Point mutations in a nanobody designed against the rabbit polymeric immunoglobulin receptor

The target was an Ig-like V-type domain of the rabbit (Oryctolagus cuniculus) polymeric immunoglobulin receptor, which carries polymeric antibodies across epithelia. The site spanned strands and loops of this domain, and the binder was a nanobody (VHH).

Target sequence: PSSIFGPGEVNVLEGDSVSITCYYPTTSVTRHSRKFWCREEESGRCVTLASTGYTSQEYSGRGKLTDFPDKGEFVVTVDQLTQNDSGSYKCGVGVNGRGLDFGVNVL

Starting nanobody: QGQLVESGGGLVQPGGSLRLSCADAGDTSGIFLMAWYRQAPGKERELVARIVVGVITYYADFVKGRFTISRDNAKSTLYLQMNSLKPEDTAMYYCARISLSTGSILYWGQGTRVTVSA

Modelled complex:
């Protein structure tokens, strides 16, 4: 069983905003760990769009990741959605592809 | 249509225990986000405990290890084991099913009353 959970699929409309909440166990380790939101490429790489203390150029001005370690959750907010935002994503804790994560399809 | 039915409330003395149950007839998948809330007279509903897919739990600070949330997937029933009860735990207790995709409450139960007094 996965230690990270979120929505498996979210439906969005062009021009709208979305908030995606991902849940993780509340431990002393996870409290301070990096949280991330990345987009899967066909190669299998998951390219970070936002993480703790970081926002990619693609999300500049429209996306962010906010961590709530007291509740064991983090929220990814993305505004100004376009068709190009559709895809396969992961939310997780630690290093992309190497730890606790959960797949999210944005349609 | 989902329907949540709570039971197990009652009158108990301080230091006592109760186990609340919440039957969730609409769940056939085992993929869930559910929670217990409570509401004391004159106060707003407040989150007591939350469980995500049976493995990720959250508890409000005021329960401090006294309460345990769990789910029996075979019975589609959510539980709240309440130990070391205090008078300030007196409230209506509600279970709720929450959308994983939106974070919104999908259904509330009707509630079960817990009274803790000498």
């Amino acid at each position: 069983p996965s230690s990270i959970f979120g929505p498996g699929e979210v439906n969005v409309l062009e021009g709208d905003s979305v908030s995606i909440t991902c849940y993780y166990p509340t431990t002393s380790v996870t409290r301070h760990s990096r949280k991330f939101w990345c987009r899967e490429e066909e190669s299998g790489r998951c390219v970070t769009l936002a993480s703790t203390g970081y926002t990619s150029q693609e999300y500049s001005g429209r996306g962010k990741l906010t961590d709530f370690p007291d509740k064991g959750e983090f929220v990814v907010t993305v505004d100004q959605l376009t068709q190009n935002d559709s895809g396969s994503y992961k939310c997780g804790v630690g290093v992309n592809g190497r730890g606790l994560d959960f797949g999210v399809n944005v349609l | 249509q989902g329907q949540l039915v709570e039971s197990g409330g009652g009158l108990v003395q301080p230091g006592g225990s109760l186990r609340l149950s919440c039957a969730d007839a609409g769940d056939t998948s085992g993929i869930f986000l559910m929670a217990w809330y409570r509401q004391a007279p004159g106060k707003e509903r407040e989150l007591v405990a939350r469980i995500v897919v049976g493995v990720i739990t959250y508890y409000a600070d005021f329960v401090k290890g006294r309460f345990t949330i769990s789910r029996d997937n075979a019975k589609s029933t959510l539980y709240l084991q309440m130990n070391s009860l205090k008078p300030e735990d007196t409230a209506m207790y509600y279970c709720a099913r929450i959308s994983l995709s939106t974070g919104s409450i999908l259904y509330w139960g009707q509630g079960t009353r817990v009274t803790v007094s000498a």

Residues are numbered sequentially along each chain, not by an antibody scheme. The target site comprised Glu9, Val10, Ser19, Thr21, Tyr23, Tyr24, Gly72, Glu73 and Phe102 in strands, and Ser3, Phe5, Gly6, Pro7, Pro25, Asp70 and Lys71 in loops. All structures and changes in binding were computed, and none was checked by experiment. Each mutant was made from, and compared with, the best design so far, called the baseline. The starting nanobody could not be placed reliably on the target.

Y58K, in CDR2, was predicted to impair binding. Neither design had a dependable binding mode, so the effect of exchanging an aromatic ring for a flexible cation could not be traced to any contact.

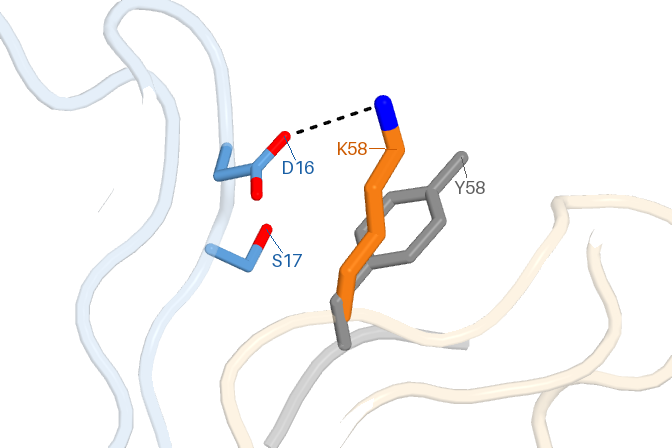
Y58K near target Asp16 and Ser17, with the earlier binder laid onto the new pose, the old side chain in gray, the new in orange and target residues in blue. In every panel, a dashed line is a polar contact in that particular model; the text follows the consensus of the predictions, so the two can differ.

R50D, also in CDR2, gave a predicted loss. The mutation reversed the charge and shortened the side chain, and with the binder's placement uncertain, either change could have been responsible.

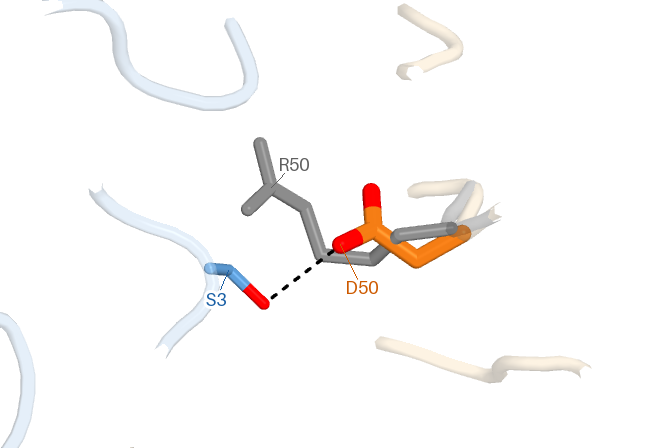
R50D with target Ser3, the earlier binder superimposed on the new pose.

The CDR2 mutant V52Y was predicted to bind more weakly. No contacts could be assigned, although a phenol ring may have been too bulky to replace a small, branched side chain.

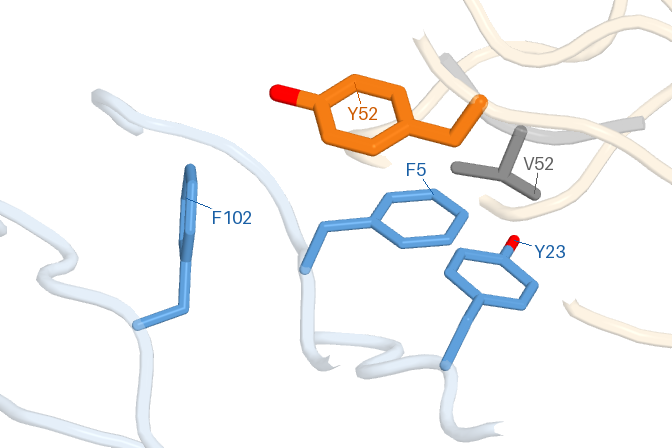
V52Y with target Phe5, Tyr23 and Phe102.

Predicted affinity decreased with R50L, and the binding mode remained unresolved. Since both an acidic and a hydrophobic replacement were unfavorable, the likelier cause was the loss of something arginine supplied, such as charge or reach.

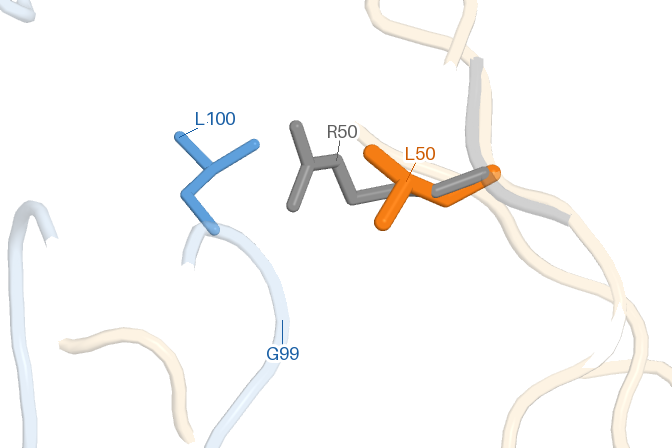
R50L with target Gly99 and Leu100, the earlier binder superimposed on the new pose.

L100G, in the binder's CDR3, was computed to be unfavorable. Glycine removes a hydrophobic side chain and loosens the backbone, but the models were too uncertain to show whether either effect mattered.

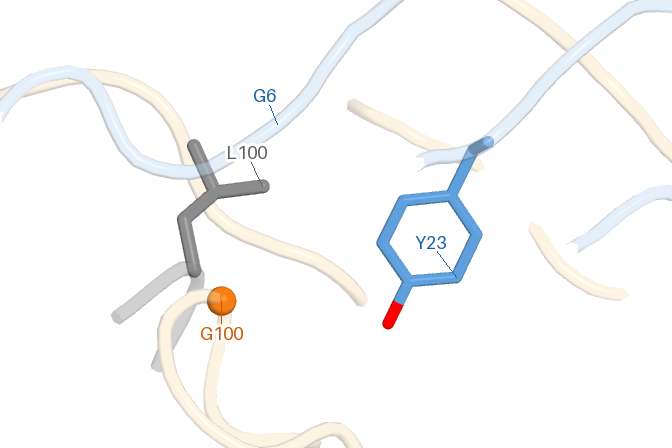
L100G in the binder, with target Gly6 and Tyr23.

Y58D produced a predicted loss, again without a reliable complex. Charges of both signs had now fared worse than tyrosine at this CDR2 position, suggesting a preference for its neutral aromatic side chain.

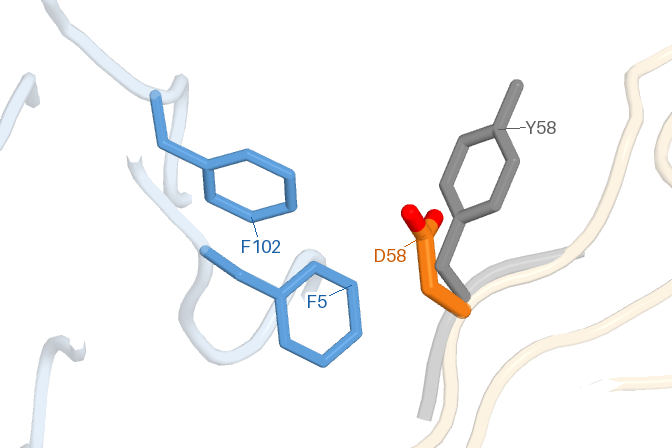
Y58D with target Phe5 and Phe102, the earlier binder superimposed on the new pose.

L33M, in CDR1, left predicted affinity essentially unchanged. This exchange between hydrophobic residues of similar size did not settle the binder's placement, and Leu33 was retained.

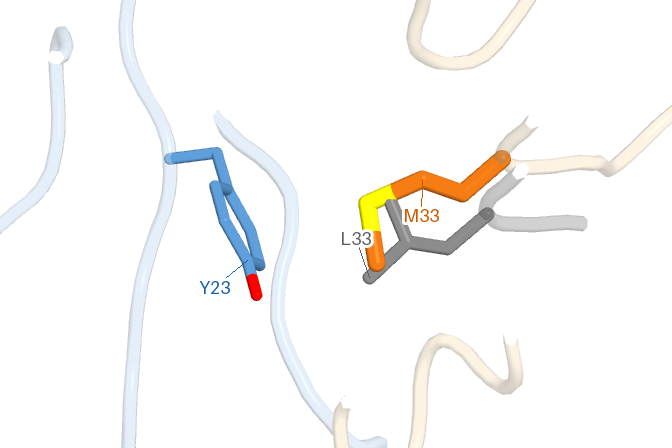
L33M with target Tyr23.

R50M was predicted to impair binding. Contacts remained undefined, but methionine keeps much of arginine's length and flexibility, so the result pointed to a role for the charged guanidinium group.

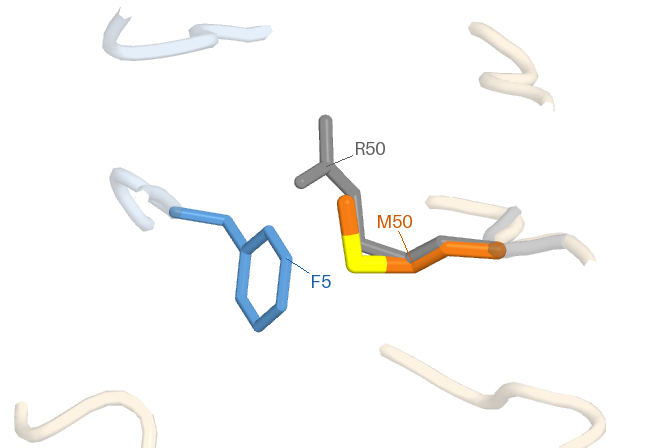
R50M with target Phe5, the earlier binder superimposed on the new pose.

V52L was computed to be unfavorable. No trustworthy pose emerged, though the losses with both leucine and tyrosine suggested that this CDR2 position preferred valine's small size or its branching next to the backbone. The starting design remained the baseline.

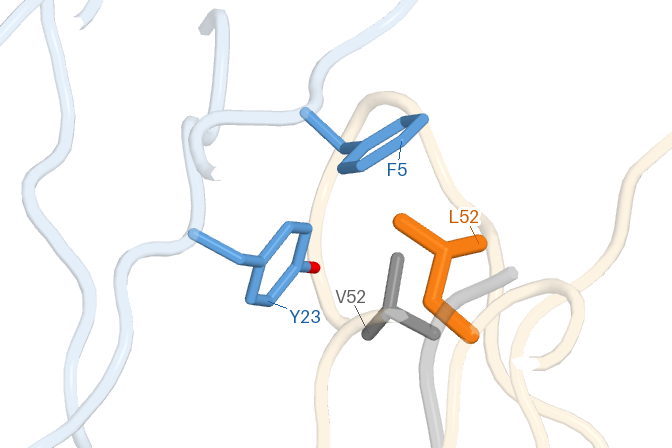
V52L with target Phe5 and Tyr23.

G54D, in CDR2, gave a predicted gain and became the baseline. The binder could now be placed on the target, yet its Asp54 made no consistent contact there. The benefit may have been indirect, for example through restraint of the loop once a flexible glycine was replaced.

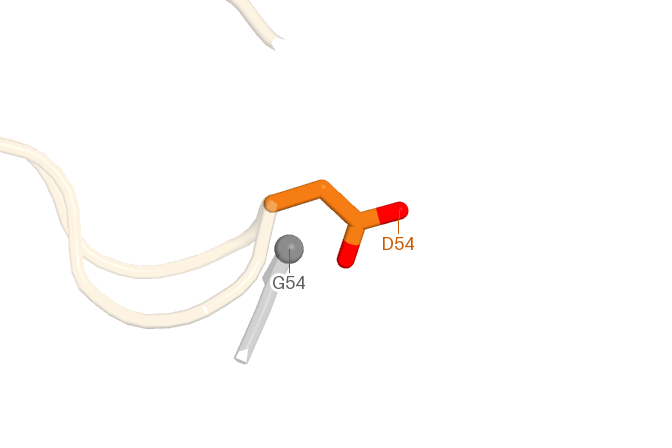
G54D, with no target residue close enough to be drawn.

I31P, in CDR1, was computed to be roughly neutral and was not kept. Binder Ile31 lay against the rings of target Phe5 and Phe102, whereas proline had no persistent partner. Those contacts apparently contributed little, or the rigidity of proline offset their loss.

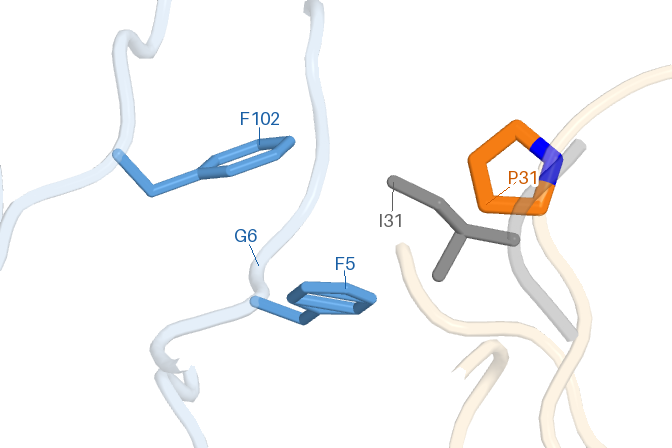
I31P with target Phe5, Gly6 and Phe102.

R50T caused a large predicted loss. In the baseline, binder Arg50 rested against target Tyr23, donated a hydrogen bond to the backbone of target Lys71 and formed a salt bridge with target Glu73. The mutant could no longer be placed reliably. Short, uncharged threonine presumably could not reproduce these interactions, which would also account for the earlier results with aspartate, leucine and methionine, none of which carries a positive charge.

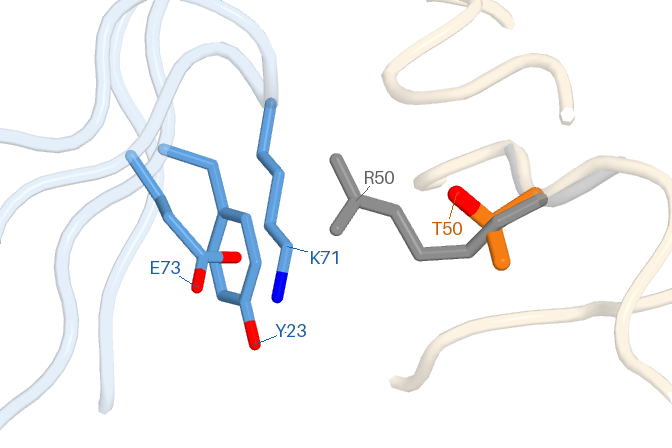
R50T with target Tyr23, Lys71 and Glu73, the mutant superimposed on the earlier design's pose.

The R50K mutant was predicted to bind more weakly, and its binding mode was likewise uncertain. Positive charge alone therefore seemed insufficient. Arginine's flat guanidinium group can lie against a ring while donating hydrogen bonds in several directions, a combination that lysine's amine probably could not offer to target Tyr23, Lys71 and Glu73. The binder kept Arg50.

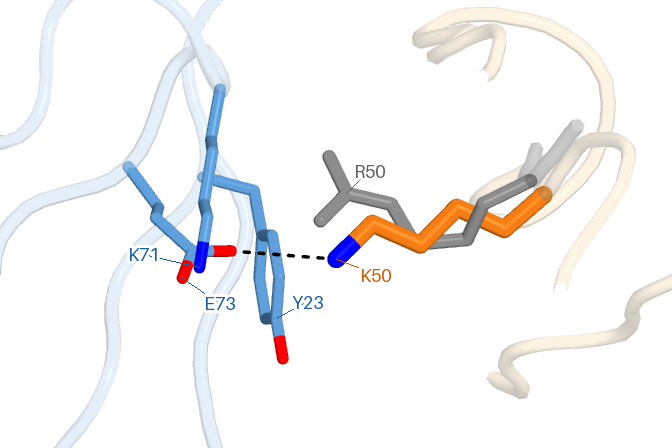
R50K with target Tyr23, Lys71 and Glu73.

Predicted affinity increased with V53A, in CDR2, and the mutation was carried forward. Valine and alanine both touched target Phe5, so the gain was not explained by a new partner. A single methyl group may have fitted more easily beside the ring or better suited the loop's conformation.

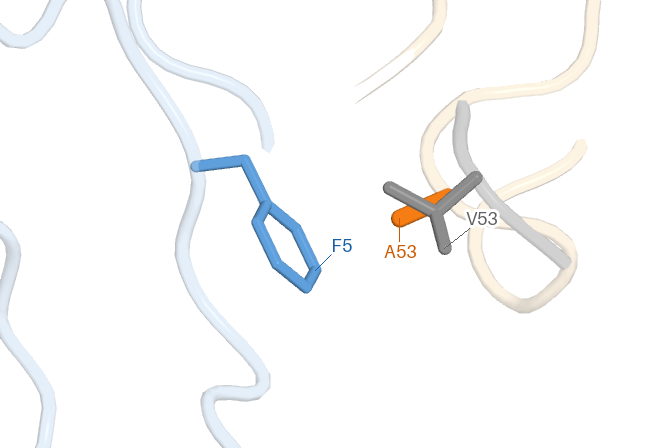
V53A with target Phe5.

The CDR2 mutant I56L was predicted to bind more tightly and became the baseline. Before and after the change, the side chain sat against target Phe5, Tyr23, Tyr24 and Pro25, a ring-rich patch well suited to a hydrophobic residue. Because the two amino acids are isomers, the gain probably came from shape, with leucine branching one carbon farther from the backbone.

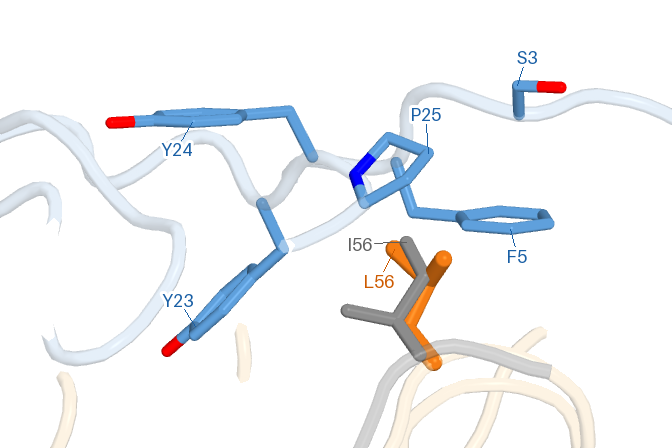
I56L with target Ser3, Phe5, Tyr23, Tyr24 and Pro25.

L56F was computed to be strongly unfavorable, and Leu56 was retained. Phenylalanine still met target Phe5, Tyr24 and Pro25 and also reached Ser3, but it lost contact with Tyr23. The neighboring binder residue Val55 also came away from target Phe5. The larger, rigid ring may have displaced this stretch of CDR2, implying that fit mattered more here than added hydrophobic surface.

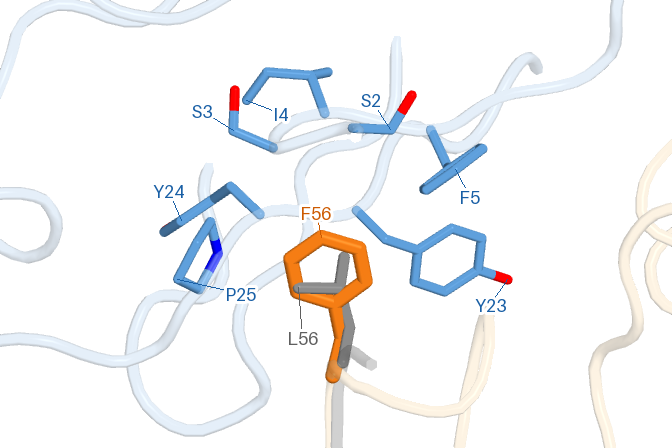
L56F with surrounding target residues, including Ser3, Phe5, Tyr23, Tyr24 and Pro25.

G103I, in CDR3, was predicted to improve binding and was added to the baseline. Glycine had made no lasting contact, whereas isoleucine leaned on target Thr21, whose methyl group offers a small nonpolar surface. Binder Leu100 also gained a contact with target Pro7, while binder Leu33 lost its contact with target Tyr23. The added CDR3 packing appeared to outweigh that loss.

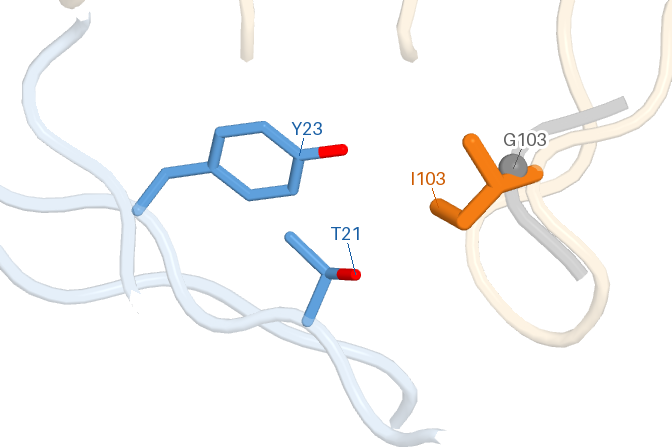
G103I with target Thr21 and Tyr23.

F32Y, in CDR1, made no appreciable difference to predicted binding and was not adopted. Neither ring engaged the target consistently, so the added hydroxyl had no evident partner there.

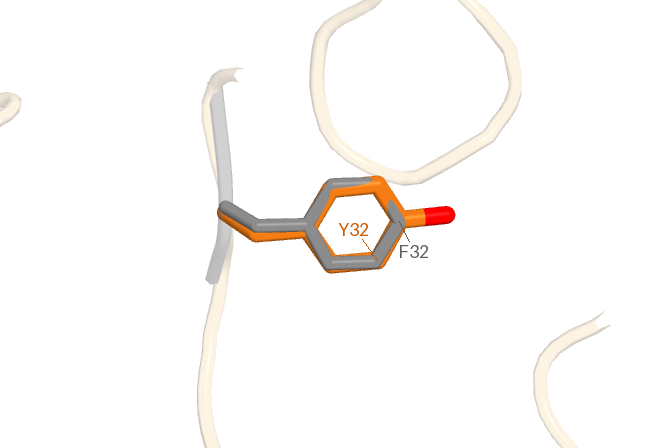
F32Y, with no target residue near enough to be shown.

With I31V, predicted affinity stayed about the same, and the baseline kept Ile31. Valine preserved the contacts with target Phe5 and Phe102 despite being one carbon smaller. Together with the proline result, this suggested a tolerant CDR1 position.

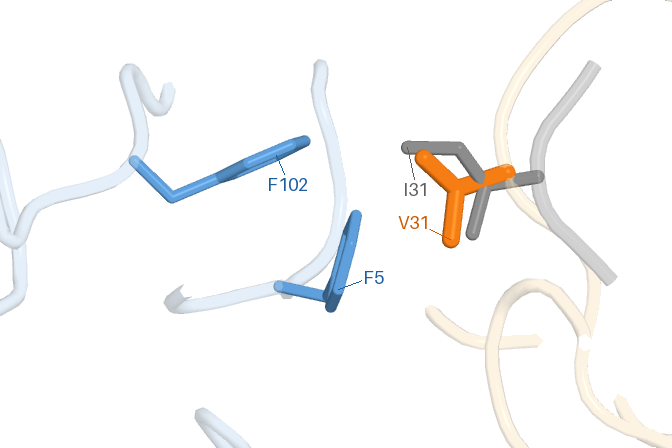
I31V with target Phe5 and Phe102.

The best design was V53A/G54D/I56L/G103I. It was predicted to bind far more tightly than the starting nanobody, and its interface was modelled with moderate confidence.

Final sequence: QGQLVESGGGLVQPGGSLRLSCADAGDTSGIFLMAWYRQAPGKERELVARIVADVLTYYADFVKGRFTISRDNAKSTLYLQMNSLKPEDTAMYYCARISLSTISILYWGQGTRVTVSA

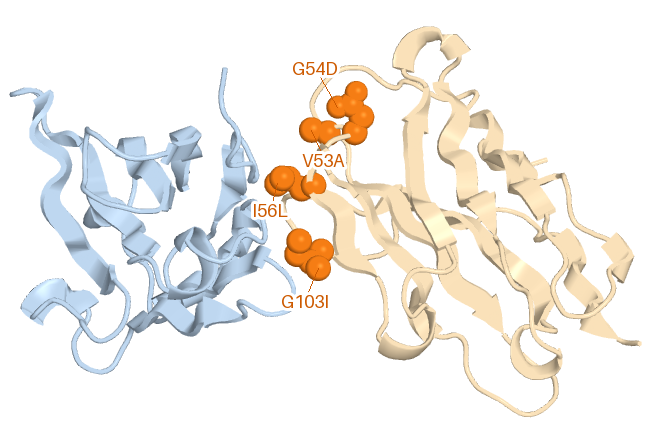
The whole final complex, with the target in pale blue, the binder in pale orange and the side chains that differ from the start as orange spheres.

Overall, the predictions favored a binder that used CDR2 to cover target Phe5 and Tyr23 with compact aliphatic side chains, next to a polar anchor. That anchor was binder Arg50, which engaged target Tyr23, the Lys71 backbone and Glu73. Every replacement tried, including lysine, lowered predicted affinity. Binder Val52, Ala53, Val55 and Leu56 gathered around target Phe5, with Val52 and Leu56 also reaching target Tyr23. The preferred residues were valine at position 52, alanine at 53 and leucine at 56, while position 55 was not varied. Binder Tyr58, lying against target Asp70 and Lys71, was favored over both charged replacements.

In CDR3, the predictions favored hydrophobic side chains over glycine, with binder Leu100 against target Pro7 and Tyr23 and binder Ile103 against target Thr21. Aspartate was preferred to glycine at binder position 54 without a stable target contact, and the CDR1 mutations at positions 31 to 33 made little difference. The changes to avoid, according to the predictions, were replacing Arg50, enlarging Val52, placing phenylalanine at position 56, putting a charge in place of Tyr58 and removing the side chain of the binder's Leu100.